The target is a bacterial acetyltransferase (GNAT) domain-containing protein.

Target sequence: MLDAASLCITAWDGDRLVGVARSLTDFAYCCYLSDLAVDVDYQKDGVGRQLLEQTRESIGAECSLILLSAPEAMGYYPKVGFEQAENAFVMKRER

Starting minibinder sequence: MKRYKHFKSEEGDLYILLDDEKKRLIKVYEIKGIYIVIISNPDDPEKLAERFIKRAKENGFDKLDFTYIDGDLEAKLEKLIEEEVEQ

Computed backbone of the complex, before any changes:
């Protein structure tokens, strides 16, 4: 039985944490990106793209990177290389 | 025990740390004063590390150096490990 692994990627400017990307992945088939956050003072500096690029590099070219976007970010993810999936289904949590 | 590899390029440094007791693989890039820290705990850390090293060489990190990590970076890694456990 394969166990899912956590993948945590952080970006630092000196001692200041300026970005984080947290995922669950098997490093082979799929990677679910659960959190992506960038310090507001750094949102023009490409930190988000770098976190995503390092996520992609960590999981490998044959591993799919999957997320559920916040409504405000629906325009962002296509700009950084995501395709919107038309065949996704969600069984939402009950509580 | 922890096993450590350090690779160099013209633009920065790459560190790979295997923590055998916790089955963790930590990868750290230090480029132009920015640290990117990747913490993962795959089922087979050695196999994943081999993939990371191959990719690192493809990206110009091809000079292996077993130098010691400085204390500030070690402290940051310890904080990140503690924060991950608290999740």
């Amino acid at each position: 039985m394969l166990d899912a692994a956590s993948l945590c990627i952080t970006a630092w400017d000196g001692d200041r944490l300026v970005g984080v990307a947290r995922s669950l992945t098997d490093f082979a088939y799929c990677c679910y990106l659960s959190d992506l956050a960038v310090d507001v003072d750094y949102q023009k500096d490409g930190v988000g793209r770098q976190l995503l690029e390092q996520t992609r590099e960590s999981i490998g070219a044959e591993c799919s990177l999957i997320l559920l976007s916040a409504p405000e970010a629906m325009g962002y993810y296509p700009k950084v290389g995501f395709e919107q999936a038309e065949n996704a289904f969600v069984m939402k949590r009950e509580r | 025990m922890k096993r450590y590899k350090h690779f160099k390029s013209e633009e920065g440094d790459l560190y790979i740390l295997l923590d055998d007791e916790k089955k963790r693989l930590i990868k750290v890039y230090e480029i132009k004063g920015i640290y990117i820290v990747i913490i993962s705990n795959p089922d087979d850390p050695e196999k994943l590390a081999e993939r990371f090293i191959k990719r690192a060489k493809e990206n110009g990190f091809d000079k292996l150096d077993f130098t010691y990590i400085d204390g500030d970076l070690e402290a940051k890694l310890e904080k990140l490990i503690e924060e991950e456990v608290e999740q």

Every structure and every statement about binding here comes from computational prediction, and none from measurement.

## Mutant 1: Arg51

The substitution is arginine 51 to tyrosine in the binder's first helix, where the arginine only grazes target Phe27, Ile59 and Gly60. It is predicted to weaken binding, and the starting design remains the parent sequence. The mutant cannot be placed reliably on the target, so its contacts offer no explanation.

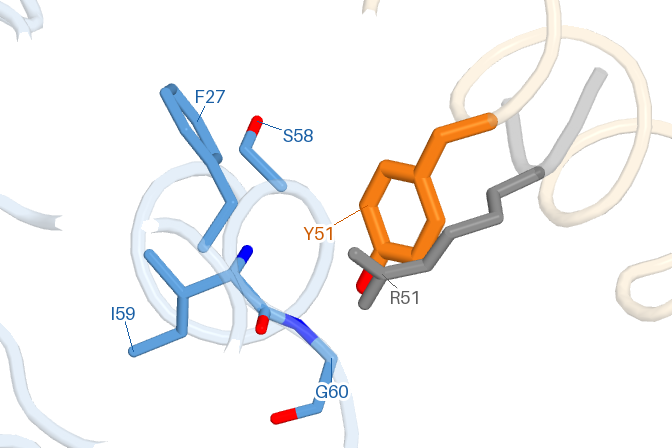
Arginine 51 to tyrosine near target Phe27, Ser58, Ile59 and Gly60, with the old side chain in gray, the new one in orange and target residues in blue. These views use one predicted model apiece and draw its polar contacts as dashes; the text goes by what most predictions agree on, which may be fewer bonds.

## Mutant 2: Phe52

Changing phenylalanine 52 to isoleucine removes a first-helix ring that rests against target Ser58. Predicted affinity decreases, and the substitution is dropped. No dependable bound structure emerges, although a shorter, branched side chain may fill the ring's space poorly.

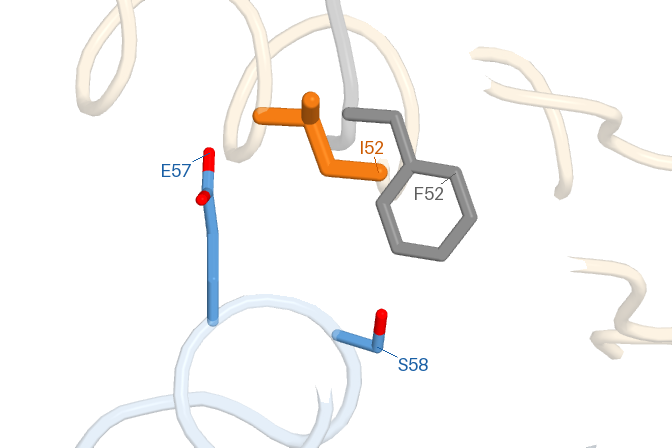
Phenylalanine 52 to isoleucine beside target Glu57 and Ser58.

## Mutant 3: Ile36 and Asn41

This mutant combines isoleucine 36 to asparagine with asparagine 41 to aspartate. Ile36, in the binder's fourth strand, touches target Ala11 and Gln54, while Asn41, in the following loop, hydrogen-bonds to the backbone of target Ser6. The pair is predicted to impair binding and is discarded. The binding mode is uncertain, and either the loss of a nonpolar side chain or the added negative charge could be responsible.

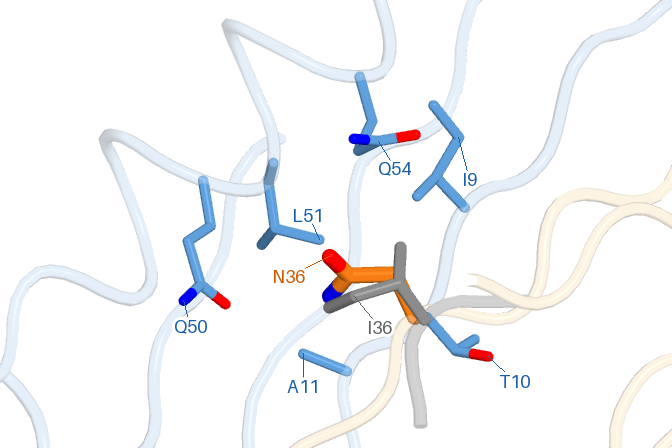
Isoleucine 36 to asparagine among target residues including Ile9, Ala11 and Gln54.

## Mutant 4: Gly33 and Ile34

Glycine 33 to alanine and isoleucine 34 to valine alter the point where a loop enters the fourth strand. The glycine brushes target Trp12, Asp13 and Gly14, and the isoleucine lies against Trp12 and Asp13. Together the substitutions are predicted to be harmful, so the parent sequence stays. No reliable complex is obtained, leaving reduced loop flexibility and poorer packing as untested explanations.

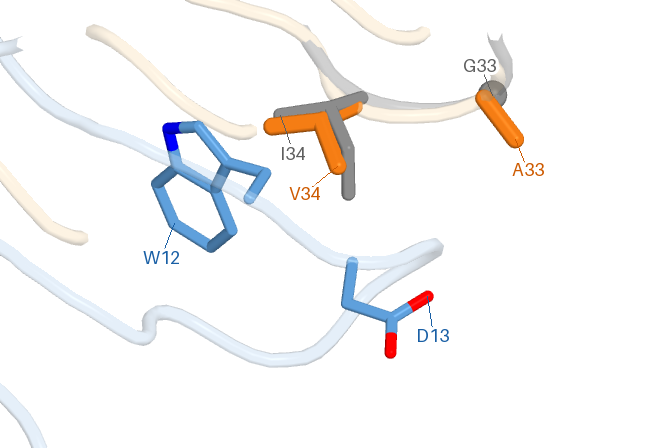
Glycine 33 to alanine and isoleucine 34 to valine near target Trp12 and Asp13.

## Mutant 5: Glu83 and Glu84

The second helix receives glutamate 83 to lysine and glutamate 84 to serine. Glu83 has no consistent target contact, whereas Glu84 touches target Cys8. Predicted affinity increases greatly, and this mutant becomes the parent sequence.

Binder Lys83 lies against target Trp12 and forms a salt bridge with target Asp15. Binder Ser84 sits against target Thr10 and hydrogen-bonds to both Thr10 and Trp12. Elsewhere, binder Gln87 reaches target Thr10 and Leu17, binder Asp43 meets target Asp3, and binder Lys76 loses its hydrogen bond to the backbone of target Gly14. A long, positive side chain and a small hydroxyl group plausibly suit this aromatic, polar and acidic patch better than glutamates do, but their separate contributions are unknown.

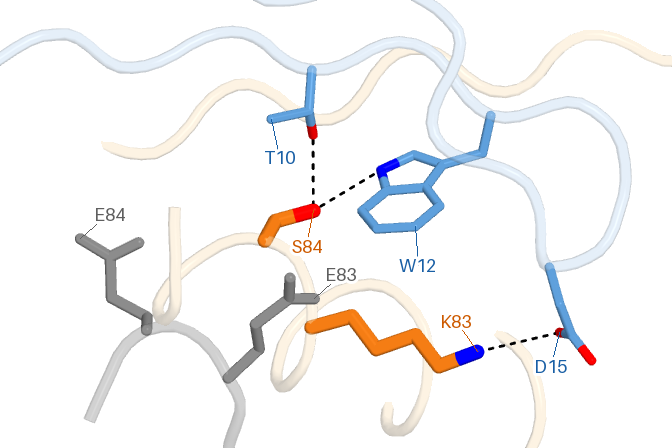
Glutamate 83 to lysine and glutamate 84 to serine near target Thr10, Trp12 and Asp15, with the old binder superimposed on the new pose.

## Mutant 6: Leu48

Leucine 48 to alanine shortens a first-helix side chain that contacts target Phe27. The change is predicted to be harmless but brings no gain and is not kept. Ala48 has no lasting target contact. Binder Phe52 gains contact with target Glu57, while binder Ile36 and Asp43 lose target Gln54 and Asp3, respectively. The leucine appears dispensable, perhaps because other binder residues still cover Phe27.

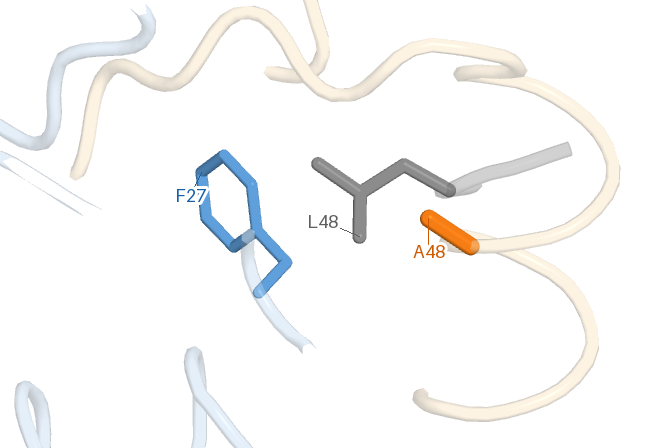
Leucine 48 to alanine beside target Phe27.

## Mutant 7: Ile34

Isoleucine 34 to lysine replaces the fourth-strand residue lying against target Trp12 and Asp13. It is predicted to strengthen binding and joins Lys83 and Ser84 in the parent sequence.

Lys34 keeps the Asp13 contact, and binder Tyr35 now rests against Trp12. Hydrogen bonds between the two backbones appear from binder Gly33 to target Gly14 and from binder Asn41 to target Ser6, the latter replacing the earlier Asn41 bond. Binder Lys83 loses its salt bridge to target Asp15. Lysine probably suits the acidic surroundings, although it forms no salt bridge itself, and the gain may also reflect strand pairing that now extends at both ends.

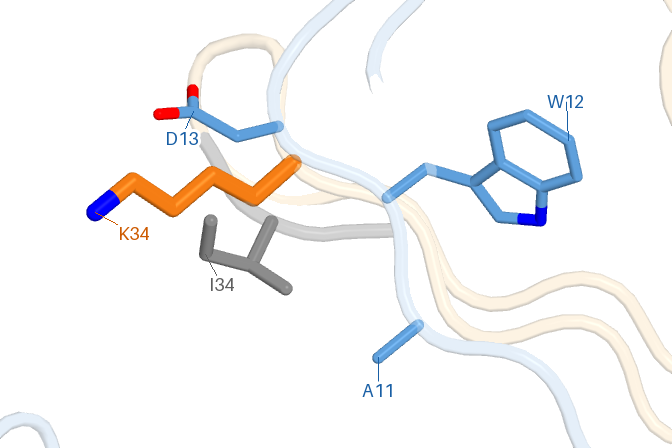
Isoleucine 34 to lysine alongside target Ala11, Trp12 and Asp13.

## Mutant 8: Tyr29

Tyrosine 29 to lysine falls in the third strand. The tyrosine touches target Gln54 in the starting design but has no consistent target contact in the current parent sequence. Predicted affinity decreases sharply, and the mutant is set aside. The binder adopts a different pose, with Lys29 against target Gln50. The ring may help support the binder's interface indirectly, though the contacts do not establish this.

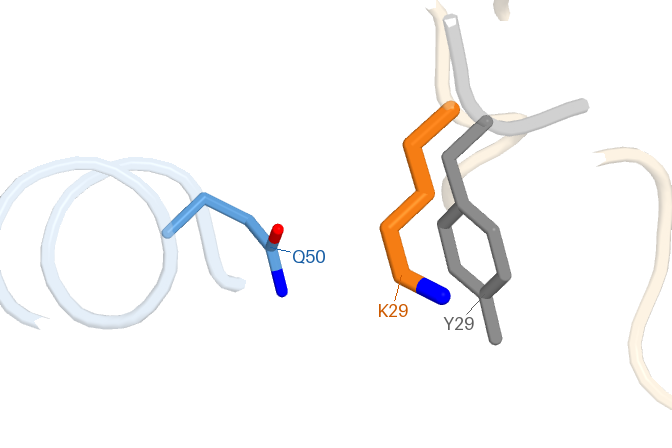
Tyrosine 29 to lysine near target Gln50, with the old binder superimposed on the new pose.

## Mutant 9: Asp65

Aspartate 65 to serine changes a fifth-strand residue that makes no regular contact with the target. Predicted binding is essentially unchanged, and the parent sequence is retained. The serine does not engage the target either, consistent with a position outside the interface.

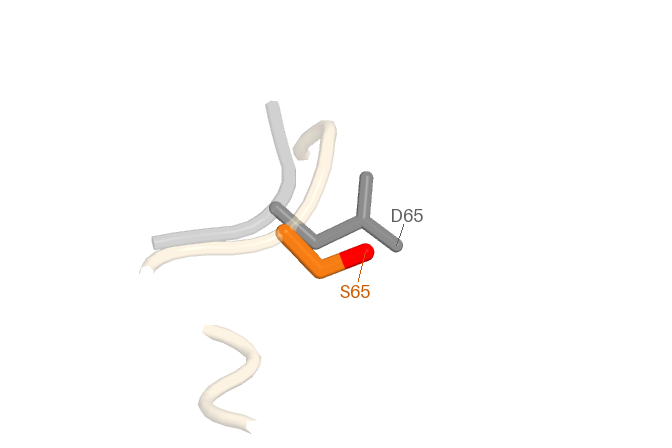
Aspartate 65 to serine, with no target residue close enough to be shown.

## Mutant 10: Ser40

Serine 40 to phenylalanine enlarges a residue at the end of the fourth strand that touches target Phe27. This is predicted to impair binding and is not carried forward. Phe40 contacts target Leu7, Phe27 and Ser58. Binder Ile38 replaces Ile36 against target Gln54, binder Asn41 gains a hydrogen bond to the backbone of target Ala5, and binder Arg51 loses its bond to the backbone of target Ile59. The ring touches more of the target, but its bulk probably disturbs the neighboring interactions.

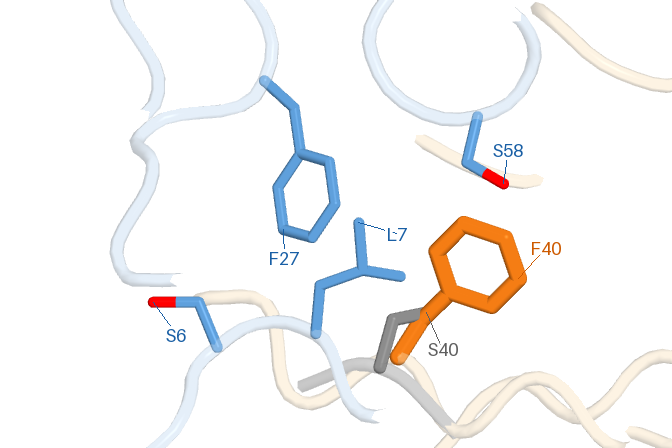
Serine 40 to phenylalanine among target Ser6, Leu7, Phe27 and Ser58.

## Mutant 11: Pro42 and Leu48

Proline 42 to glycine, in the loop after the fourth strand, accompanies leucine 48 to histidine in the first helix. Both original residues lie against target Phe27. The combination is predicted to weaken binding greatly and is rejected.

His48 still touches Phe27, but Gly42 only skims target Ala5. Binder Ser40 also loses Phe27, and binder Arg51 loses its hydrogen bonds to the backbone of target Ser58 and Ile59. The earlier tolerance of alanine at position 48 casts suspicion on losing the rigid proline, although histidine could be disruptive in its own way.

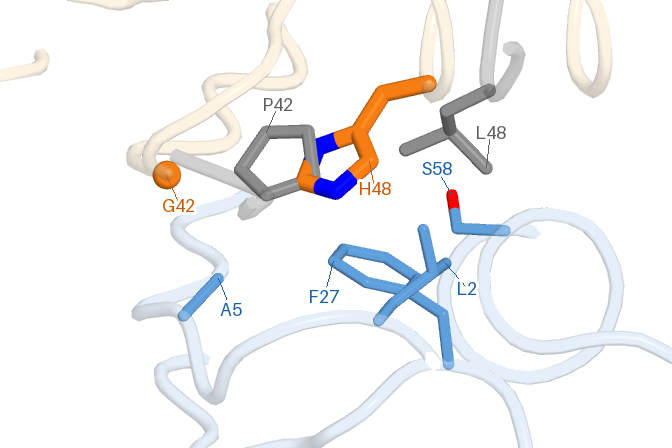
Proline 42 to glycine and leucine 48 to histidine near target Leu2, Ala5, Phe27 and Ser58.

## Mutant 12: Tyr29 and Pro42

Here tyrosine 29 to lysine is paired with proline 42 to valine. The strand tyrosine has no persistent target contact, while the loop proline rests on target Phe27. The pair is predicted to be very harmful, and neither substitution is kept. In an altered pose, Lys29 meets target Gln50 and Val42 only grazes target Leu7. Lys29 alone gives a similarly large predicted loss, so the valine's effect cannot be judged.

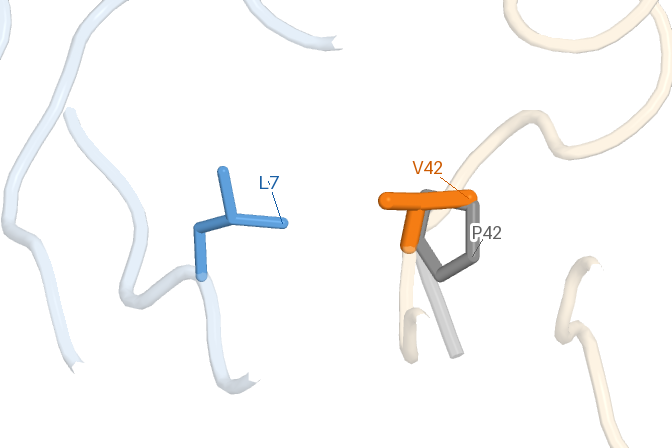
Proline 42 to valine near target Leu7, with the old binder superimposed on the new pose.

## Mutant 13: Glu30 and Ser40

Glutamate 30 to glutamine, at a third-strand position without regular target contact, is combined with serine 40 to phenylalanine, where the serine touches target Phe27. Predicted affinity decreases, and the parent sequence stands.

Gln30 does not engage the target, and Phe40 again contacts target Leu7, Phe27 and Ser58. Binder Lys76 gains a salt bridge to target Asp15, while binder Arg51 loses its hydrogen bond to the backbone of Ser58. The resemblance to mutant 10 suggests crowding by the ring.

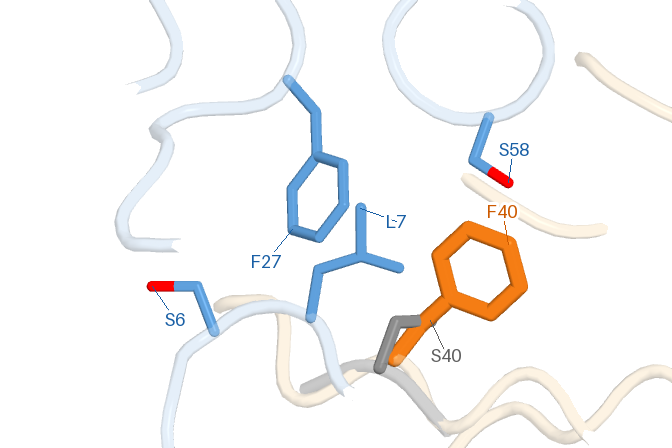
Serine 40 to phenylalanine beside target Ser6, Leu7, Phe27 and Ser58.

## Mutant 14: Ser40 and Asp65

Serine 40 to phenylalanine now comes with aspartate 65 to serine. Of the two original strand residues, only Ser40 contacts the target, at Phe27. The substitutions are predicted to weaken binding and are dropped. Phe40 makes the same contacts as before, and Ser65 stays clear of the target. Target Phe27 loses its contact with binder Leu48 and the hydrogen bond from binder Arg51 to its backbone. Since Ser65 alone is predicted to be neutral, the phenylalanine is the likely cause.

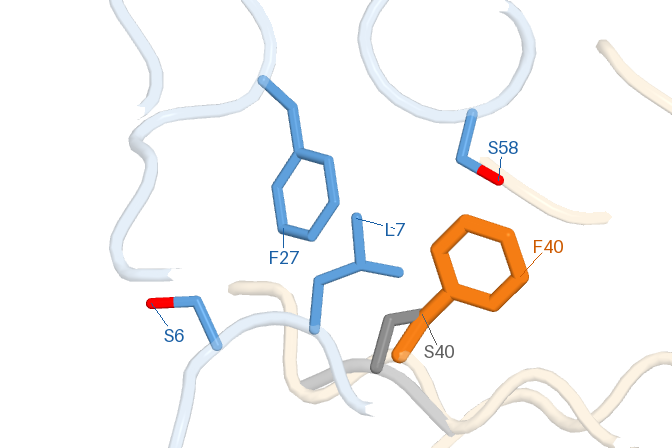
Serine 40 to phenylalanine, shown with target Ser6, Leu7, Phe27 and Ser58.

## Mutant 15: Asn59 and Phe66

The substitutions are asparagine 59 to lysine in the first helix and phenylalanine 66 to leucine in a loop. Asn59 lightly touches target Glu57, and Phe66 has no consistent target contact. Predicted affinity stays about level, so the pair is not adopted.

Lys59 forms a salt bridge with Glu57, while Leu66 remains off the interface. Binder Asn41 gains contacts with target Ala5 and Ser6, but binder Arg51 loses hydrogen bonds to the backbone of target Phe27 and Ile59. These gains and losses may cancel.

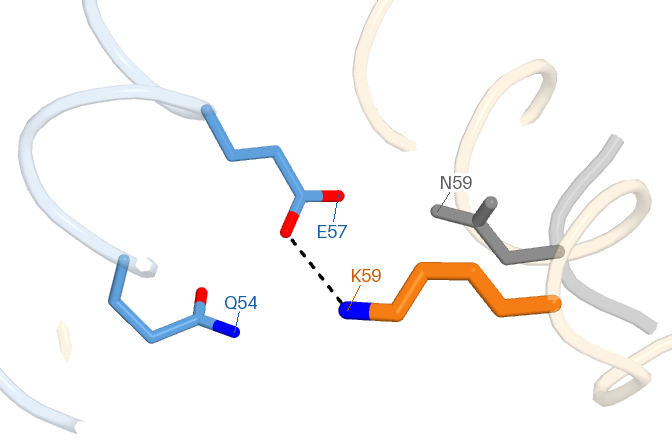
Asparagine 59 to lysine near target Gln54 and Glu57.

## Mutant 16: Glu30

Glutamate 30 to glutamine is made alone, at a third-strand position that does not engage the target. It is predicted to be neither helpful nor harmful and is not retained. Gln30 likewise has no lasting target contact. Binder Lys76 gains a salt bridge with target Asp15 and binder Asp43 moves away from the like-charged target Asp3, but these shifts appear to matter little.

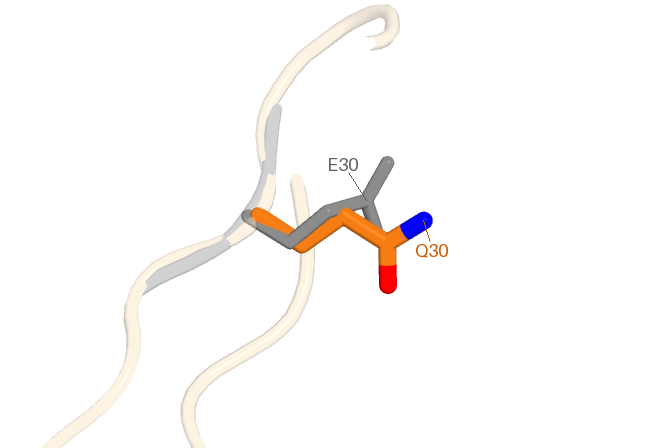
Glutamate 30 to glutamine, with no target residue near enough to be drawn.

## Mutant 17: Tyr29 and Ser40

Tyrosine 29 to lysine and serine 40 to phenylalanine are combined in the third and fourth strands. The tyrosine lacks a regular target contact, and the serine touches target Phe27. The mutant is predicted to impair binding and is discarded.

Lys29 now lies against target Gln54, hydrogen-bonds to it and forms a salt bridge with target Glu57, which binder Lys27 also reaches. Phe40 meets target Leu7, Phe27 and Ser58, and binder Arg51 loses its bond to the Ser58 backbone. The predicted loss is milder than with Lys29 alone, possibly because the new polar contacts partly compensate. The effects of the two substitutions evidently do not simply add.

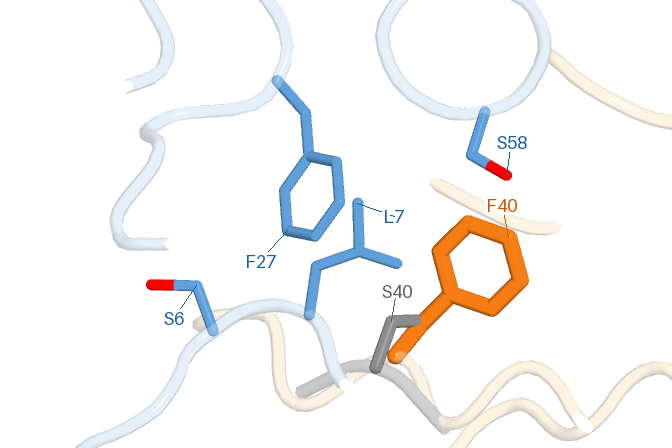
Serine 40 to phenylalanine near target Ser6, Leu7, Phe27 and Ser58.

## Mutant 18: Asn59

Asparagine 59 to lysine, by itself, replaces the first-helix residue that brushes target Glu57. It is predicted to leave binding about the same, and the parent sequence is kept. The salt bridge to Glu57 forms again, while binder Arg51 loses its hydrogen bond to the backbone of target Phe27. That loss, or the cost of stripping water from the charged groups, may offset the new interaction.

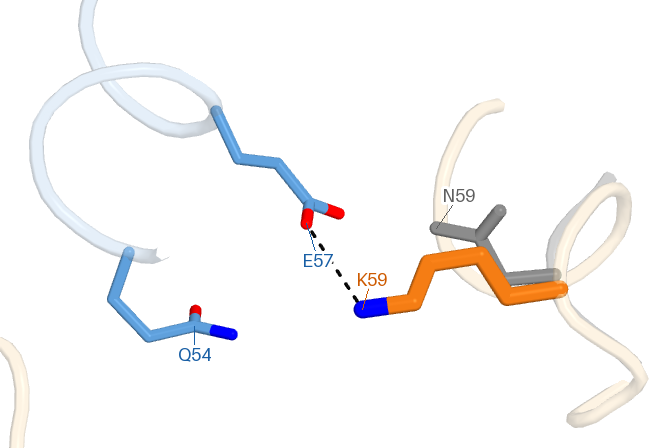
Asparagine 59 to lysine beside target Gln54 and Glu57.

## Mutant 19: Ile39 and Phe52

This mutant carries isoleucine 39 to threonine in the fourth strand and phenylalanine 52 to leucine in the first helix. The Ile39 backbone pairs with that of target Cys8, and Phe52 rests against target Ser58. Predicted affinity decreases steeply, and both substitutions are rejected.

The binder sits differently, with Thr39 hydrogen-bonding to both the backbone and side chain of target Thr10, and Leu52 touching target Glu57. The new backbone partner suggests that the paired strands have slipped out of register, though either substitution could be responsible.

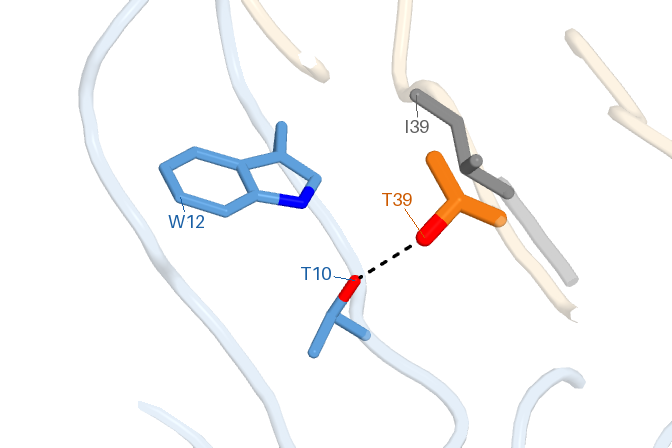
Isoleucine 39 to threonine near target Thr10 and Trp12, with the old binder superimposed on the new pose.

## Final design

The best design is mutant 7, which carries isoleucine 34 to lysine, glutamate 83 to lysine and glutamate 84 to serine. Its interface is modelled with confidence, and it is predicted to bind far more strongly than the starting design.

Final sequence: MKRYKHFKSEEGDLYILLDDEKKRLIKVYEIKGKYIVIISNPDDPEKLAERFIKRAKENGFDKLDFTYIDGDLEAKLEKLIEKSVEQ

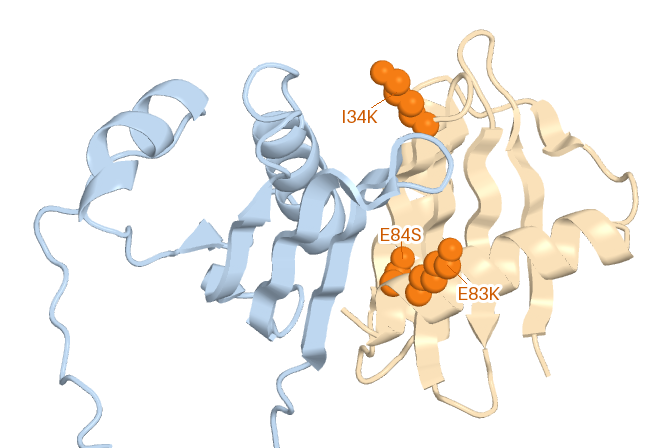
The whole final complex, with the target in pale blue, the binder in pale orange and the side chains that differ from the start as orange spheres.

## What the predictions favor

The predictions favor a binder strand that pairs with the target's backbone, with binder Gly33, Tyr35, Val37, Ile39 and Asn41 opposite target Gly14, Trp12, Thr10, Cys8 and Ser6, respectively. Nonpolar binder residues Ile36 and Ile38 add packing against target Gln54 and Ile9. Beside target Asp13, lysine is preferred to isoleucine at binder position 34. The largest predicted gain comes from jointly replacing the glutamates at binder positions 83 and 84 with a long, positive side chain against target Trp12 and a small one that hydrogen-bonds to Thr10 and Trp12.

Around target Phe27, the favored binder keeps a small residue at position 40 and proline at 42, although the proline is only tested alongside other changes. Along the neighboring target helix, it keeps Arg51 for hydrogen bonds to the target backbone, aromatic Phe52 against target Ser58, and the untested Arg55 against target Glu57.

The predictions argue against a bulky ring at binder position 40, tyrosine at 51, isoleucine at 52 and lysine at 29, even though Tyr29 lacks a consistent target contact. Polar replacements for binder Ile36 or Ile39, and alanine at 33 with valine at 34, also fare poorly, but only as part of double mutants. Shortening binder Leu48, neutralizing Glu30 or Asp65, and adding a salt bridge from position 59 bring no predicted gain. New contacts appear most useful when they preserve the strand register and the fit around target Phe27.